# Side-chain changes in a minibinder against a CarD family regulator

The target was a bacterial transcriptional regulator of the CarD family.

Target sequence: MVFECGHKVVHKTHGVGEIQGTEILELGGHQQDYYILKIISTGLKVRFPKQSSQQIVRSLVSELEINKIFEIISSPAKSYSMVWNRRKKEFNEKINSGSIFEIAEVYRDLKNKTDGKELSFGEKEMMEKAKARLVSEIAAARSVSDDEISGLIDETKVS

Starting binder sequence: QDFFSDDYPPYLIEQDPNDDGLKRFLAVARRKKDGKTYVFYIVQRDGKIVQEDPKIYEIELNQ

Folding the sequences together gives this model.
């Protein structure tokens, strides 16, 4: 894949960023051509090799994918029988998987939890982490504010 | 050099940018020998590594 300066992509673990340019770096005795990516939420500059782009970044979500995200977050939460430490590990793996749909599932399962118990501190933090990823990617794809998308997500009810 | 394989090239997170001619990165790399992810610090001048952190930190797969 070839990206131009100003192109927005999603780093699989850092979220939405904007391509700032390229740089040639010498690593291990070989010159490597890198993209420079500025992560919008943190301002961090991340460099990734051009030849590894598919392994590290993905495109912004389409409107069809956004519709699927909202379908996921409005569906009933899945039941989990495992203990919290194993469930937390599974949720972290989903958030870091590079799949926005798996991130949406984590948000759904925490927000739409049906066991009558309040979320623990750790569950609430994880739900907010998943929400932040959903908000930033949808907002970037639609060129609107994070607050607008956050409001839409907050208003989404189980259907 | 184990961390610069063609199969799992590192990505680099810029640290503390200064106007001193040096670029400082945390390198996040997967080592082919064990498939684990490691973080280590490097310093570059003119695109060439001039310093590597002798300490290498294994991190969780979810980071």
């Amino acid at each position: 894949m070839v990206f131009e300066c100003g192109h927005k992509v999603v780093h699989k673990t850092h979220g939405v960023g904007e391509i700032q340019g390229t740089e040639i770096l010498e690593l291990g005795g070989h010159q490597q051509d890198y993209y420079i990516l500025k992560i919008i939420s943190t301002g961090l500059k991340v460099r990734f090799p051009k030849q590894s782009s598919q392994q590290i970044v993905r495109s912004l979500v389409s409107e069809l994918e956004i519709n699927k995200i909202f379908e996921i977050i409005s569906s009933p939460a899945k039941s989990y029988s495992m203990v919290w430490n194993r469930r937390k590990k599974e949720f972290n793996e989903k958030i870091n998987s590079g799949s926005i749909f798996e991130i949406a599932e984590v948000y759904r399962d925490l927000k739409n939890k049906t066991d009558g118990k309040e979320l623990s501190f750790g569950e609430k933090e994880m739900m907010e982490k998943a929400k932040a990823r959903l908000v930033s990617e949808i907002a970037a794809a639609r060129s609107v504010s994070d607050d607008e998308i956050s409001g839409l997500i907050d208003e989404t009810k189980v259907s | 050099q184990d961390f610069f394989s063609d199969d799992y090239p590192p990505y680099l997170i810029e640290q503390d940018p200064n106007d001193d001619g040096l670029k400082r990165f945390l390198a996040v790399a997967r080592r082919k020998k064990d498939g684990k992810t490691y973080v280590f610090y490097i310093v570059q001048r003119d695109g060439k590594i001039v310093q590597e952190d002798p300490k290498i930190y294994e991190i969780e797969l979810n980071q």

All structures and binding effects described here were predicted by computation; none was measured at the bench.

## The first strand and its neighbours

The first candidate combined p.Leu12Phe and p.Gln63Lys. Leu12, in the binder's first strand, rested against target Tyr34 and hydrogen-bonded backbone to backbone with target Arg47, while the terminal Gln63 grazed target Thr13 and Asn96. Predicted affinity was lower, and the starting design remained the incumbent, the best so far. The model found no reliable placement for this variant, so its contacts could not explain the loss.

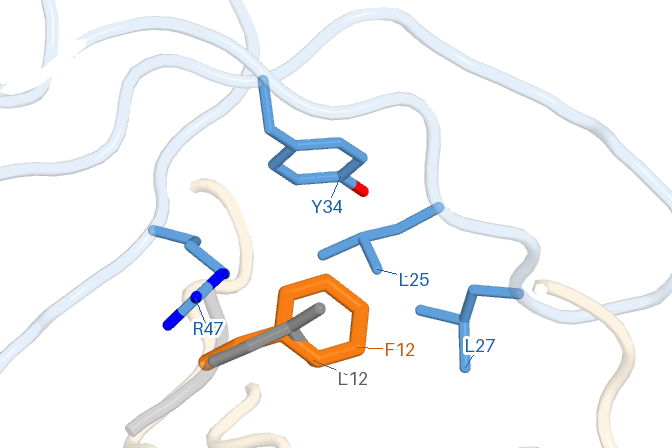
The p.Leu12Phe site, with the old side chain in gray, the new one in orange, and target Leu25, Leu27, Tyr34 and Arg47 in blue. Dashes in these pictures mark polar contacts in a single prediction; the text goes by what most predictions agree on, which may be fewer bonds.

Next came p.Pro10Leu with p.Tyr11Glu, in the same strand. The backbone of binder Pro10 hydrogen-bonded to target Tyr34; binder Tyr11 lay among target His11, His14, Val46 and Phe48, hydrogen-bonding to His14. Computed binding went up sharply, making this the incumbent. The new Leu10 made only light contacts, whereas Glu11 hydrogen-bonded to target His11 and touched target Ile56. A carboxylate may suit this histidine-lined site, and removing proline may ease the strand's geometry, but their contributions could not be separated.

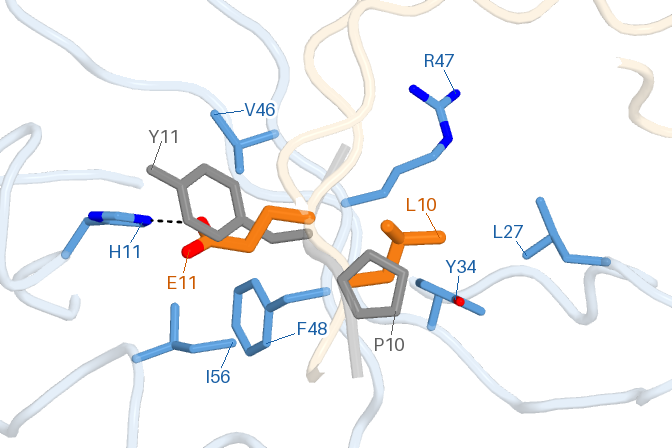
Mutations p.Pro10Leu and p.Tyr11Glu among target His11, Tyr34, Val46, Phe48 and Ile56.

On this background, p.Leu12Phe was tried alone. Binder Leu12 now touched target Leu27 and still paired with the backbone of target Arg47. Predicted affinity decreased greatly, and leucine stayed. The ring preserved the pairing and reached target Leu25, Leu27, Tyr34 and Arg47, while contacts shifted at binder Pro9 and Phe4. Its bulk may have disturbed the surrounding fit: touching more residues need not mean fitting better.

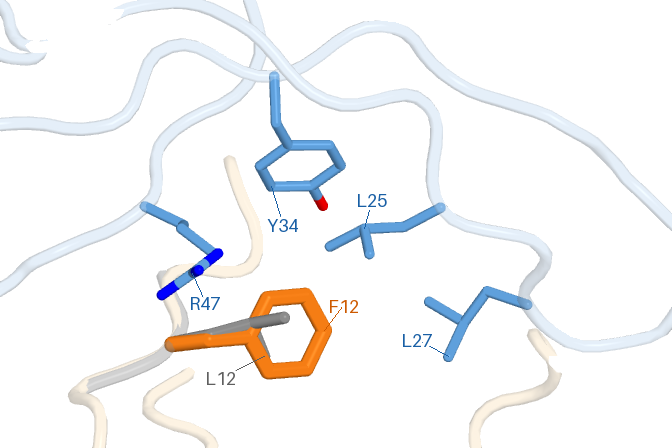
Mutation p.Leu12Phe beside target Leu25, Leu27, Tyr34 and Arg47.

In the binder's third strand, p.Gln44Ile replaced a glutamine that brushed target Glu23 and Leu25. Predicted affinity increased, and the mutation was kept. The isoleucine only skimmed target Leu27, but binder Leu10 gained a backbone hydrogen bond to target Tyr34, and binder Gly47 and Lys48 engaged target Glu26. Isoleucine's branched side chain favors strands, so it plausibly helped by steadying the binder's sheet.

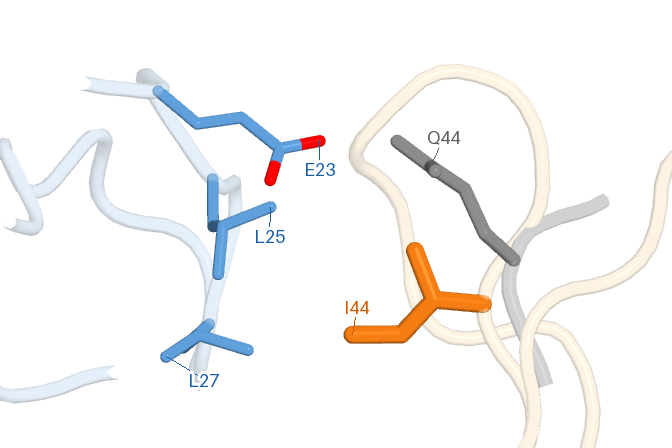
Mutation p.Gln44Ile near target Glu23, Leu25 and Leu27.

The mutation p.Glu11Arg reversed the charge of the binder residue that hydrogen-bonded to target His11 and touched target Ile56. By the model, this candidate was much less likely to bind, and it was dropped. Arginine lay against target Thr13, His14 and Val46 and hydrogen-bonded to His14, as tyrosine had. Together, these variants suggested that the site preferred a smaller, acidic partner for target His11.

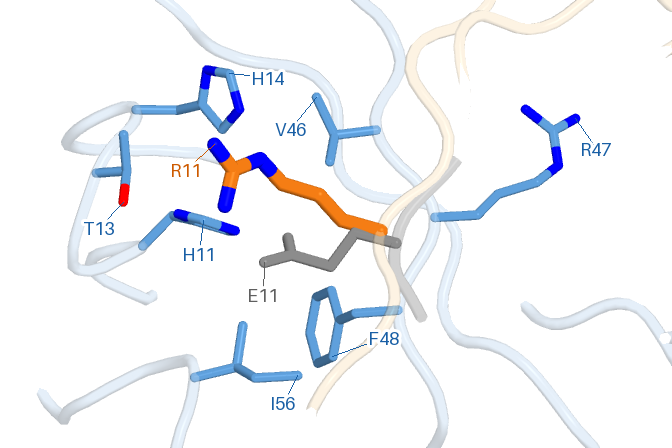
Mutation p.Glu11Arg among target His11, Thr13, His14, Val46 and Ile56.

## The terminal loops and the paired strand

Another candidate joined p.Phe4Leu and p.Leu61Ala, in loops at opposite ends of the binder. Phe4 covered target Leu27 and Gly28; Leu61 had no lasting target contact. Computed binding went down, so the incumbent stood. The new Leu4 kept target Leu27 but lost Gly28, and binder Ala61 remained unengaged. The smaller contact patch was one possible cause, though an indirect effect from position 61 was also possible.

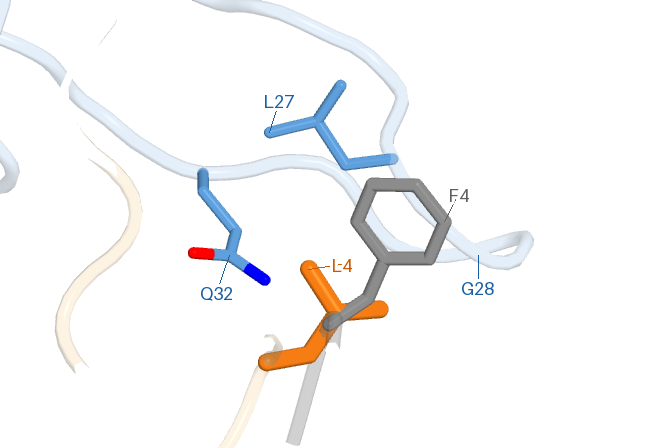
Mutation p.Phe4Leu with target Leu27, Gly28 and Gln32.

In the binder's tail, p.Asn62Leu changed a residue that leaned on target Lys89. Predicted affinity was essentially unchanged, and asparagine was retained. Leucine touched the same lysine, suggesting that extra hydrophobicity had little to offer beside this polar helix.

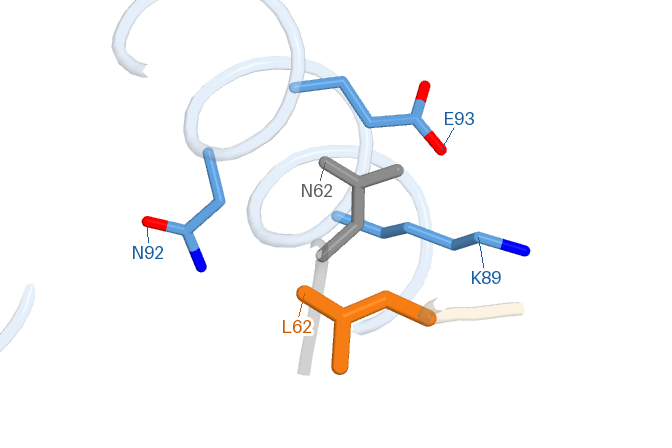
Mutation p.Asn62Leu alongside target Lys89, Asn92 and Glu93.

The next candidate paired p.Asp6Gln with p.Leu12Phe. The binder's loop residue Asp6 hydrogen-bonded to target Gln51, and Leu12 held its backbone pairing with target Arg47. Predicted affinity decreased, and neither mutation was kept. The glutamine lost the hydrogen bond, while phenylalanine again spread across target Leu25, Leu27, Tyr34 and Arg47. Either could have contributed, but the ring had already been unfavorable on its own.

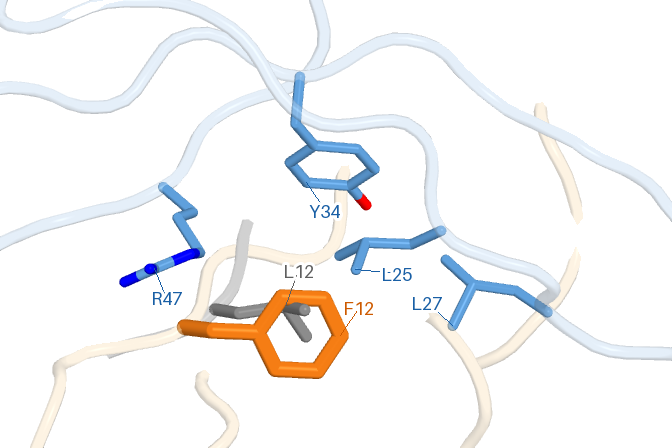
The p.Leu12Phe site, framed by target Leu25, Leu27, Tyr34 and Arg47.

With p.Leu12Asp, a short acidic side chain went into the same strand position, where leucine's steady contact was the backbone pairing with target Arg47. Computed binding went down steeply, leaving the incumbent in place. No dependable bound arrangement emerged. Aspartate is a poor strand former and is costly to shield from water, so the position probably needed a nonpolar residue, though one less bulky than phenylalanine.

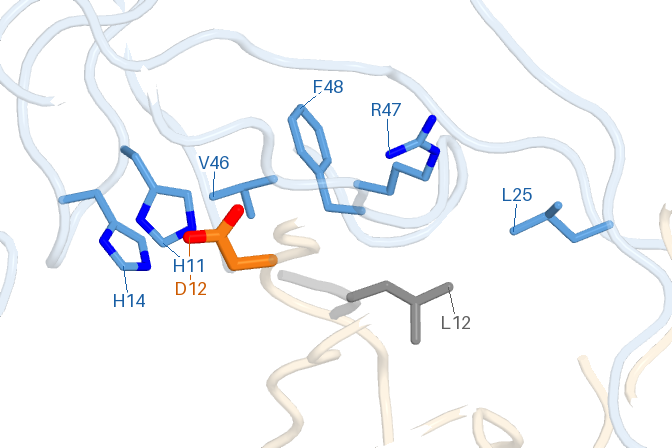
Mutation p.Leu12Asp, overlaid on the earlier design's pose, near target Leu25, Val46, Arg47 and Phe48.

The mutations p.Lys48His and p.Asn62Asp came together. Binder Lys48, in the fourth strand, touched target Glu26, and binder Asn62 touched target Lys89. This candidate was about as likely to bind as the incumbent, by the model, and was not adopted. Histidine added a hydrogen bond to target Glu26, and aspartate a salt bridge to target Lys89. Such polar pairs may only just repay the cost of displacing water.

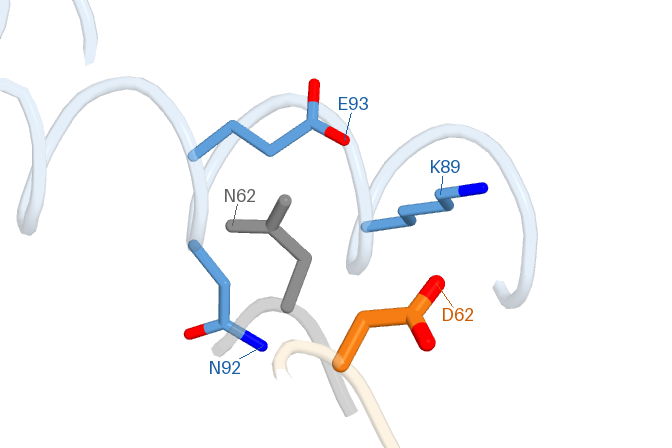
Mutation p.Asn62Asp facing target Lys89, Asn92 and Glu93.

Back in the first strand, p.Pro9Ile replaced a proline that sat against target Ser52. Predicted affinity was higher, and the candidate became the incumbent. Isoleucine settled against Gln55 and Ile56 in a target helix. Binder Asp2 gained a hydrogen bond to target His30, binder Glu11 reached target Val46, and binder Leu10 traded its hydrogen bond to target Tyr34 for packing. A longer nonpolar side chain and a freer backbone probably improved the fit.

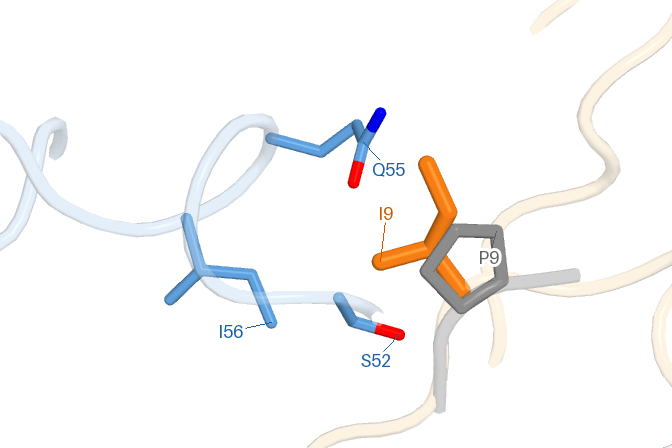
Mutation p.Pro9Ile next to target Ser52, Gln55 and Ile56.

## Around the edges of the interface

The tail mutation p.Asn62Glu altered an asparagine that by then only grazed target Lys89 and Glu93. Computed binding held level, and the incumbent stayed. Glutamate found no consistent partner. As with leucine and aspartate, side-chain identity seemed to matter little here.

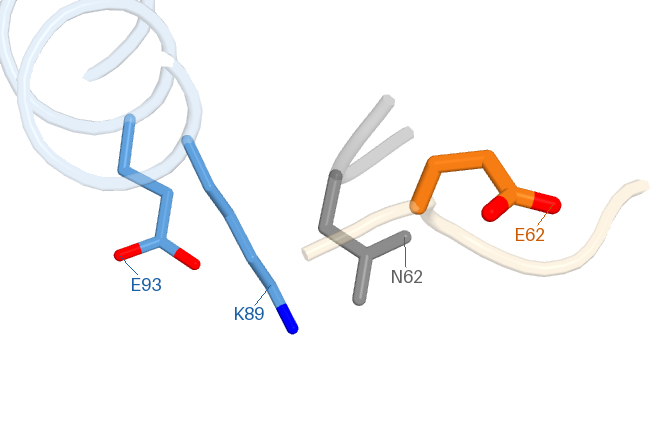
Mutation p.Asn62Glu with target Lys89 and Glu93.

A further candidate carried p.Phe4Gly and p.Gln63Asp. Binder Phe4 lay over target Leu27 and Gly28, and binder Gln63 brushed target Lys89. Predicted affinity hardly moved, and the pair was not kept. Glycine made only faint contacts and aspartate no steady ones, but binder Ser5, Leu12 and Ile13 picked up target His30, Arg47 and Leu44, respectively, perhaps compensating. The ring thus appeared dispensable, weakening the idea that lost packing alone explained the p.Phe4Leu and p.Leu61Ala result.

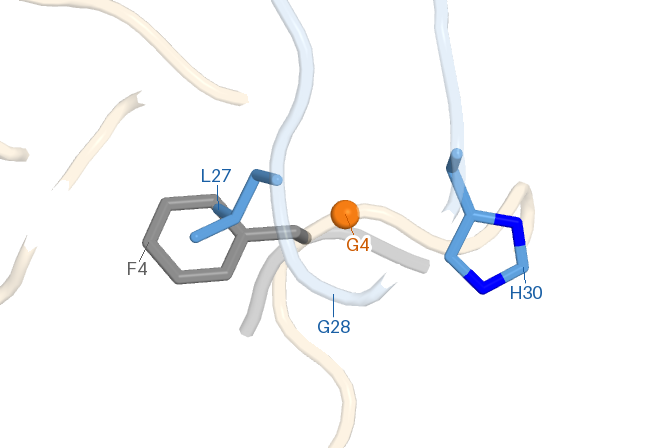
Mutation p.Phe4Gly near target Leu27, Gly28 and His30.

In the fourth strand, p.Ile49Leu reshaped a side chain resting on target Leu27. Predicted affinity was similar, so isoleucine remained. Leucine kept that contact and added backbone pairing with target Glu26, while binder Lys48 lost its contact with that glutamate, possibly an even trade.

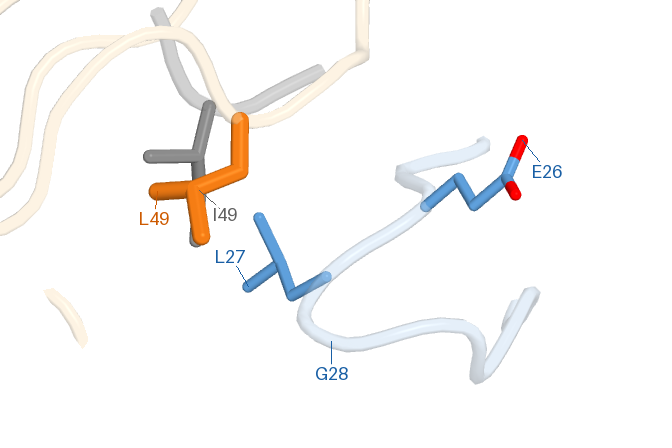
Mutation p.Ile49Leu beside target Glu26, Leu27 and Gly28.

Then p.Ile9Met substituted a flexible chain for the branched one touching target Gln55 and Ile56. Computed binding stayed about the same, and the incumbent was retained. Methionine met the same residues, suggesting that nonpolar reach toward the helix mattered more than branching.

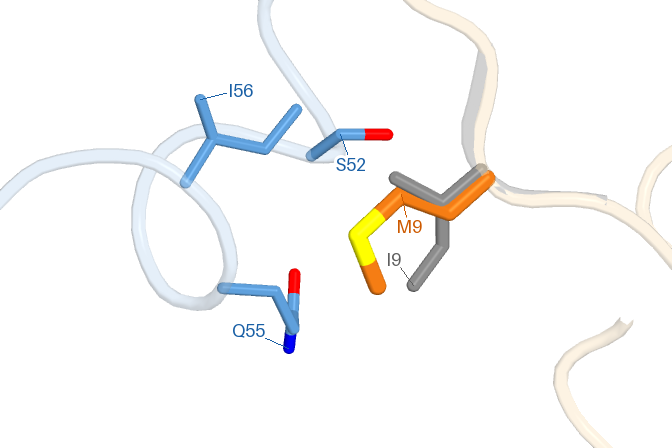
Mutation p.Ile9Met by target Ser52, Gln55 and Ile56.

The loop mutation p.Lys23Thr removed a binder lysine that formed a salt bridge with target Glu23 but also approached the positive target Arg47. There was no clear change in predicted affinity, and lysine stayed. Threonine had no lasting target contact, so the loss of attraction may have been offset by relief from repulsion.

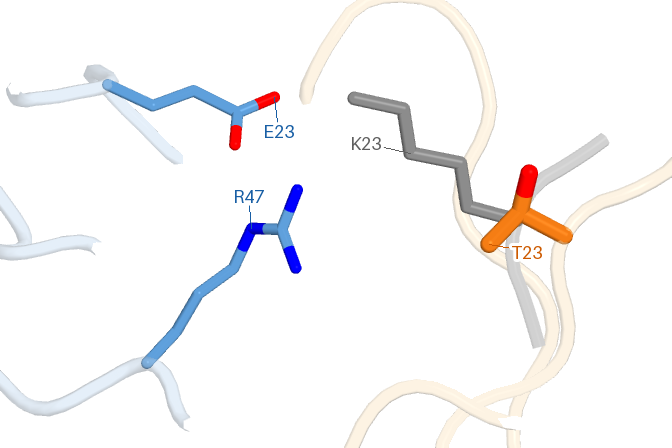
Mutation p.Lys23Thr with target Glu23 and Arg47.

## The second strand, a loop and the tail

In the binder's second strand, p.Val28Ile enlarged a residue with no regular target partner. By the model, the candidate was neither more nor less likely to bind, and valine was kept. Isoleucine also stayed clear of the target, consistent with a conservative change outside the interface.

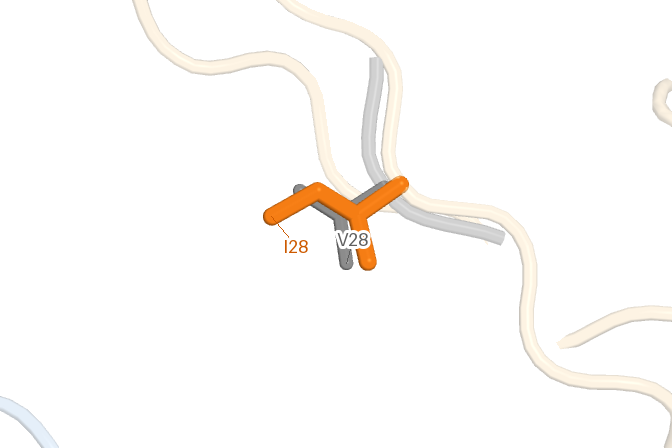
Mutation p.Val28Ile, with no target residue near enough to draw.

The mutations p.Asp20Asn and p.Glu60Asp changed acidic residues in a binder loop and the tail, neither in steady contact with the target. Predicted affinity increased, and both were carried forward. Binder Asn20 remained unengaged, but Asp60 formed a salt bridge with target Lys89, and the backbones of binder Leu61 and Asn62 hydrogen-bonded to target Asn96 and Asn92, respectively. The shorter acid may have drawn the tail along the helix, although a contribution from position 20 could not be excluded.

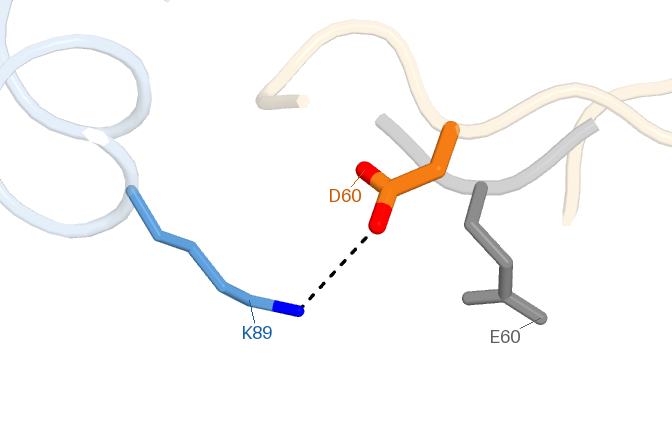
Mutation p.Glu60Asp opposite target Lys89.

## The interface as a whole

That candidate was the best of the series, with far higher predicted affinity than the start and a confidently modelled interface. It carried p.Pro9Ile, p.Pro10Leu, p.Tyr11Glu, p.Asp20Asn, p.Gln44Ile and p.Glu60Asp.

Final binder sequence: QDFFSDDYILELIEQDPNDNGLKRFLAVARRKKDGKTYVFYIVIRDGKIVQEDPKIYEIDLNQ

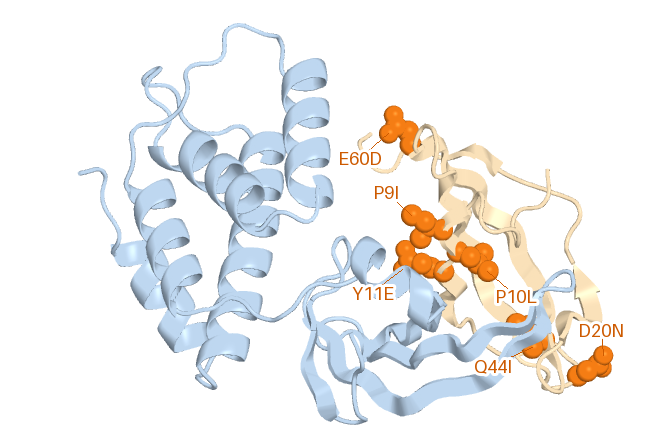
The final complex, with the target in pale blue, the binder in pale orange, and side chains differing from the start as orange spheres.

The predictions favored a binder whose first strand paired with the target's, through the backbones of binder Leu12 and Glu14 with target Arg47 and Lys45. Along it, they preferred isoleucine or methionine at position 9 against the target helix, glutamate at 11 for target His11, and leucine at 12. Binder Leu10 lay against target Tyr34, though it was never tested alone. Binder Glu14 and Phe25, never varied, met target Arg47 with a salt bridge and packing.

Beyond that strand, the favored design placed aliphatic residues at binder positions 44 and 49 over the patch formed by target Leu25 and Leu27. Its tail set an aspartate at 60 against target Lys89, with backbone hydrogen bonds along the same helix. The changes to avoid were arginine at 11, and phenylalanine or aspartate at 12. Added polar contacts at the edges did not by themselves ensure higher predicted affinity.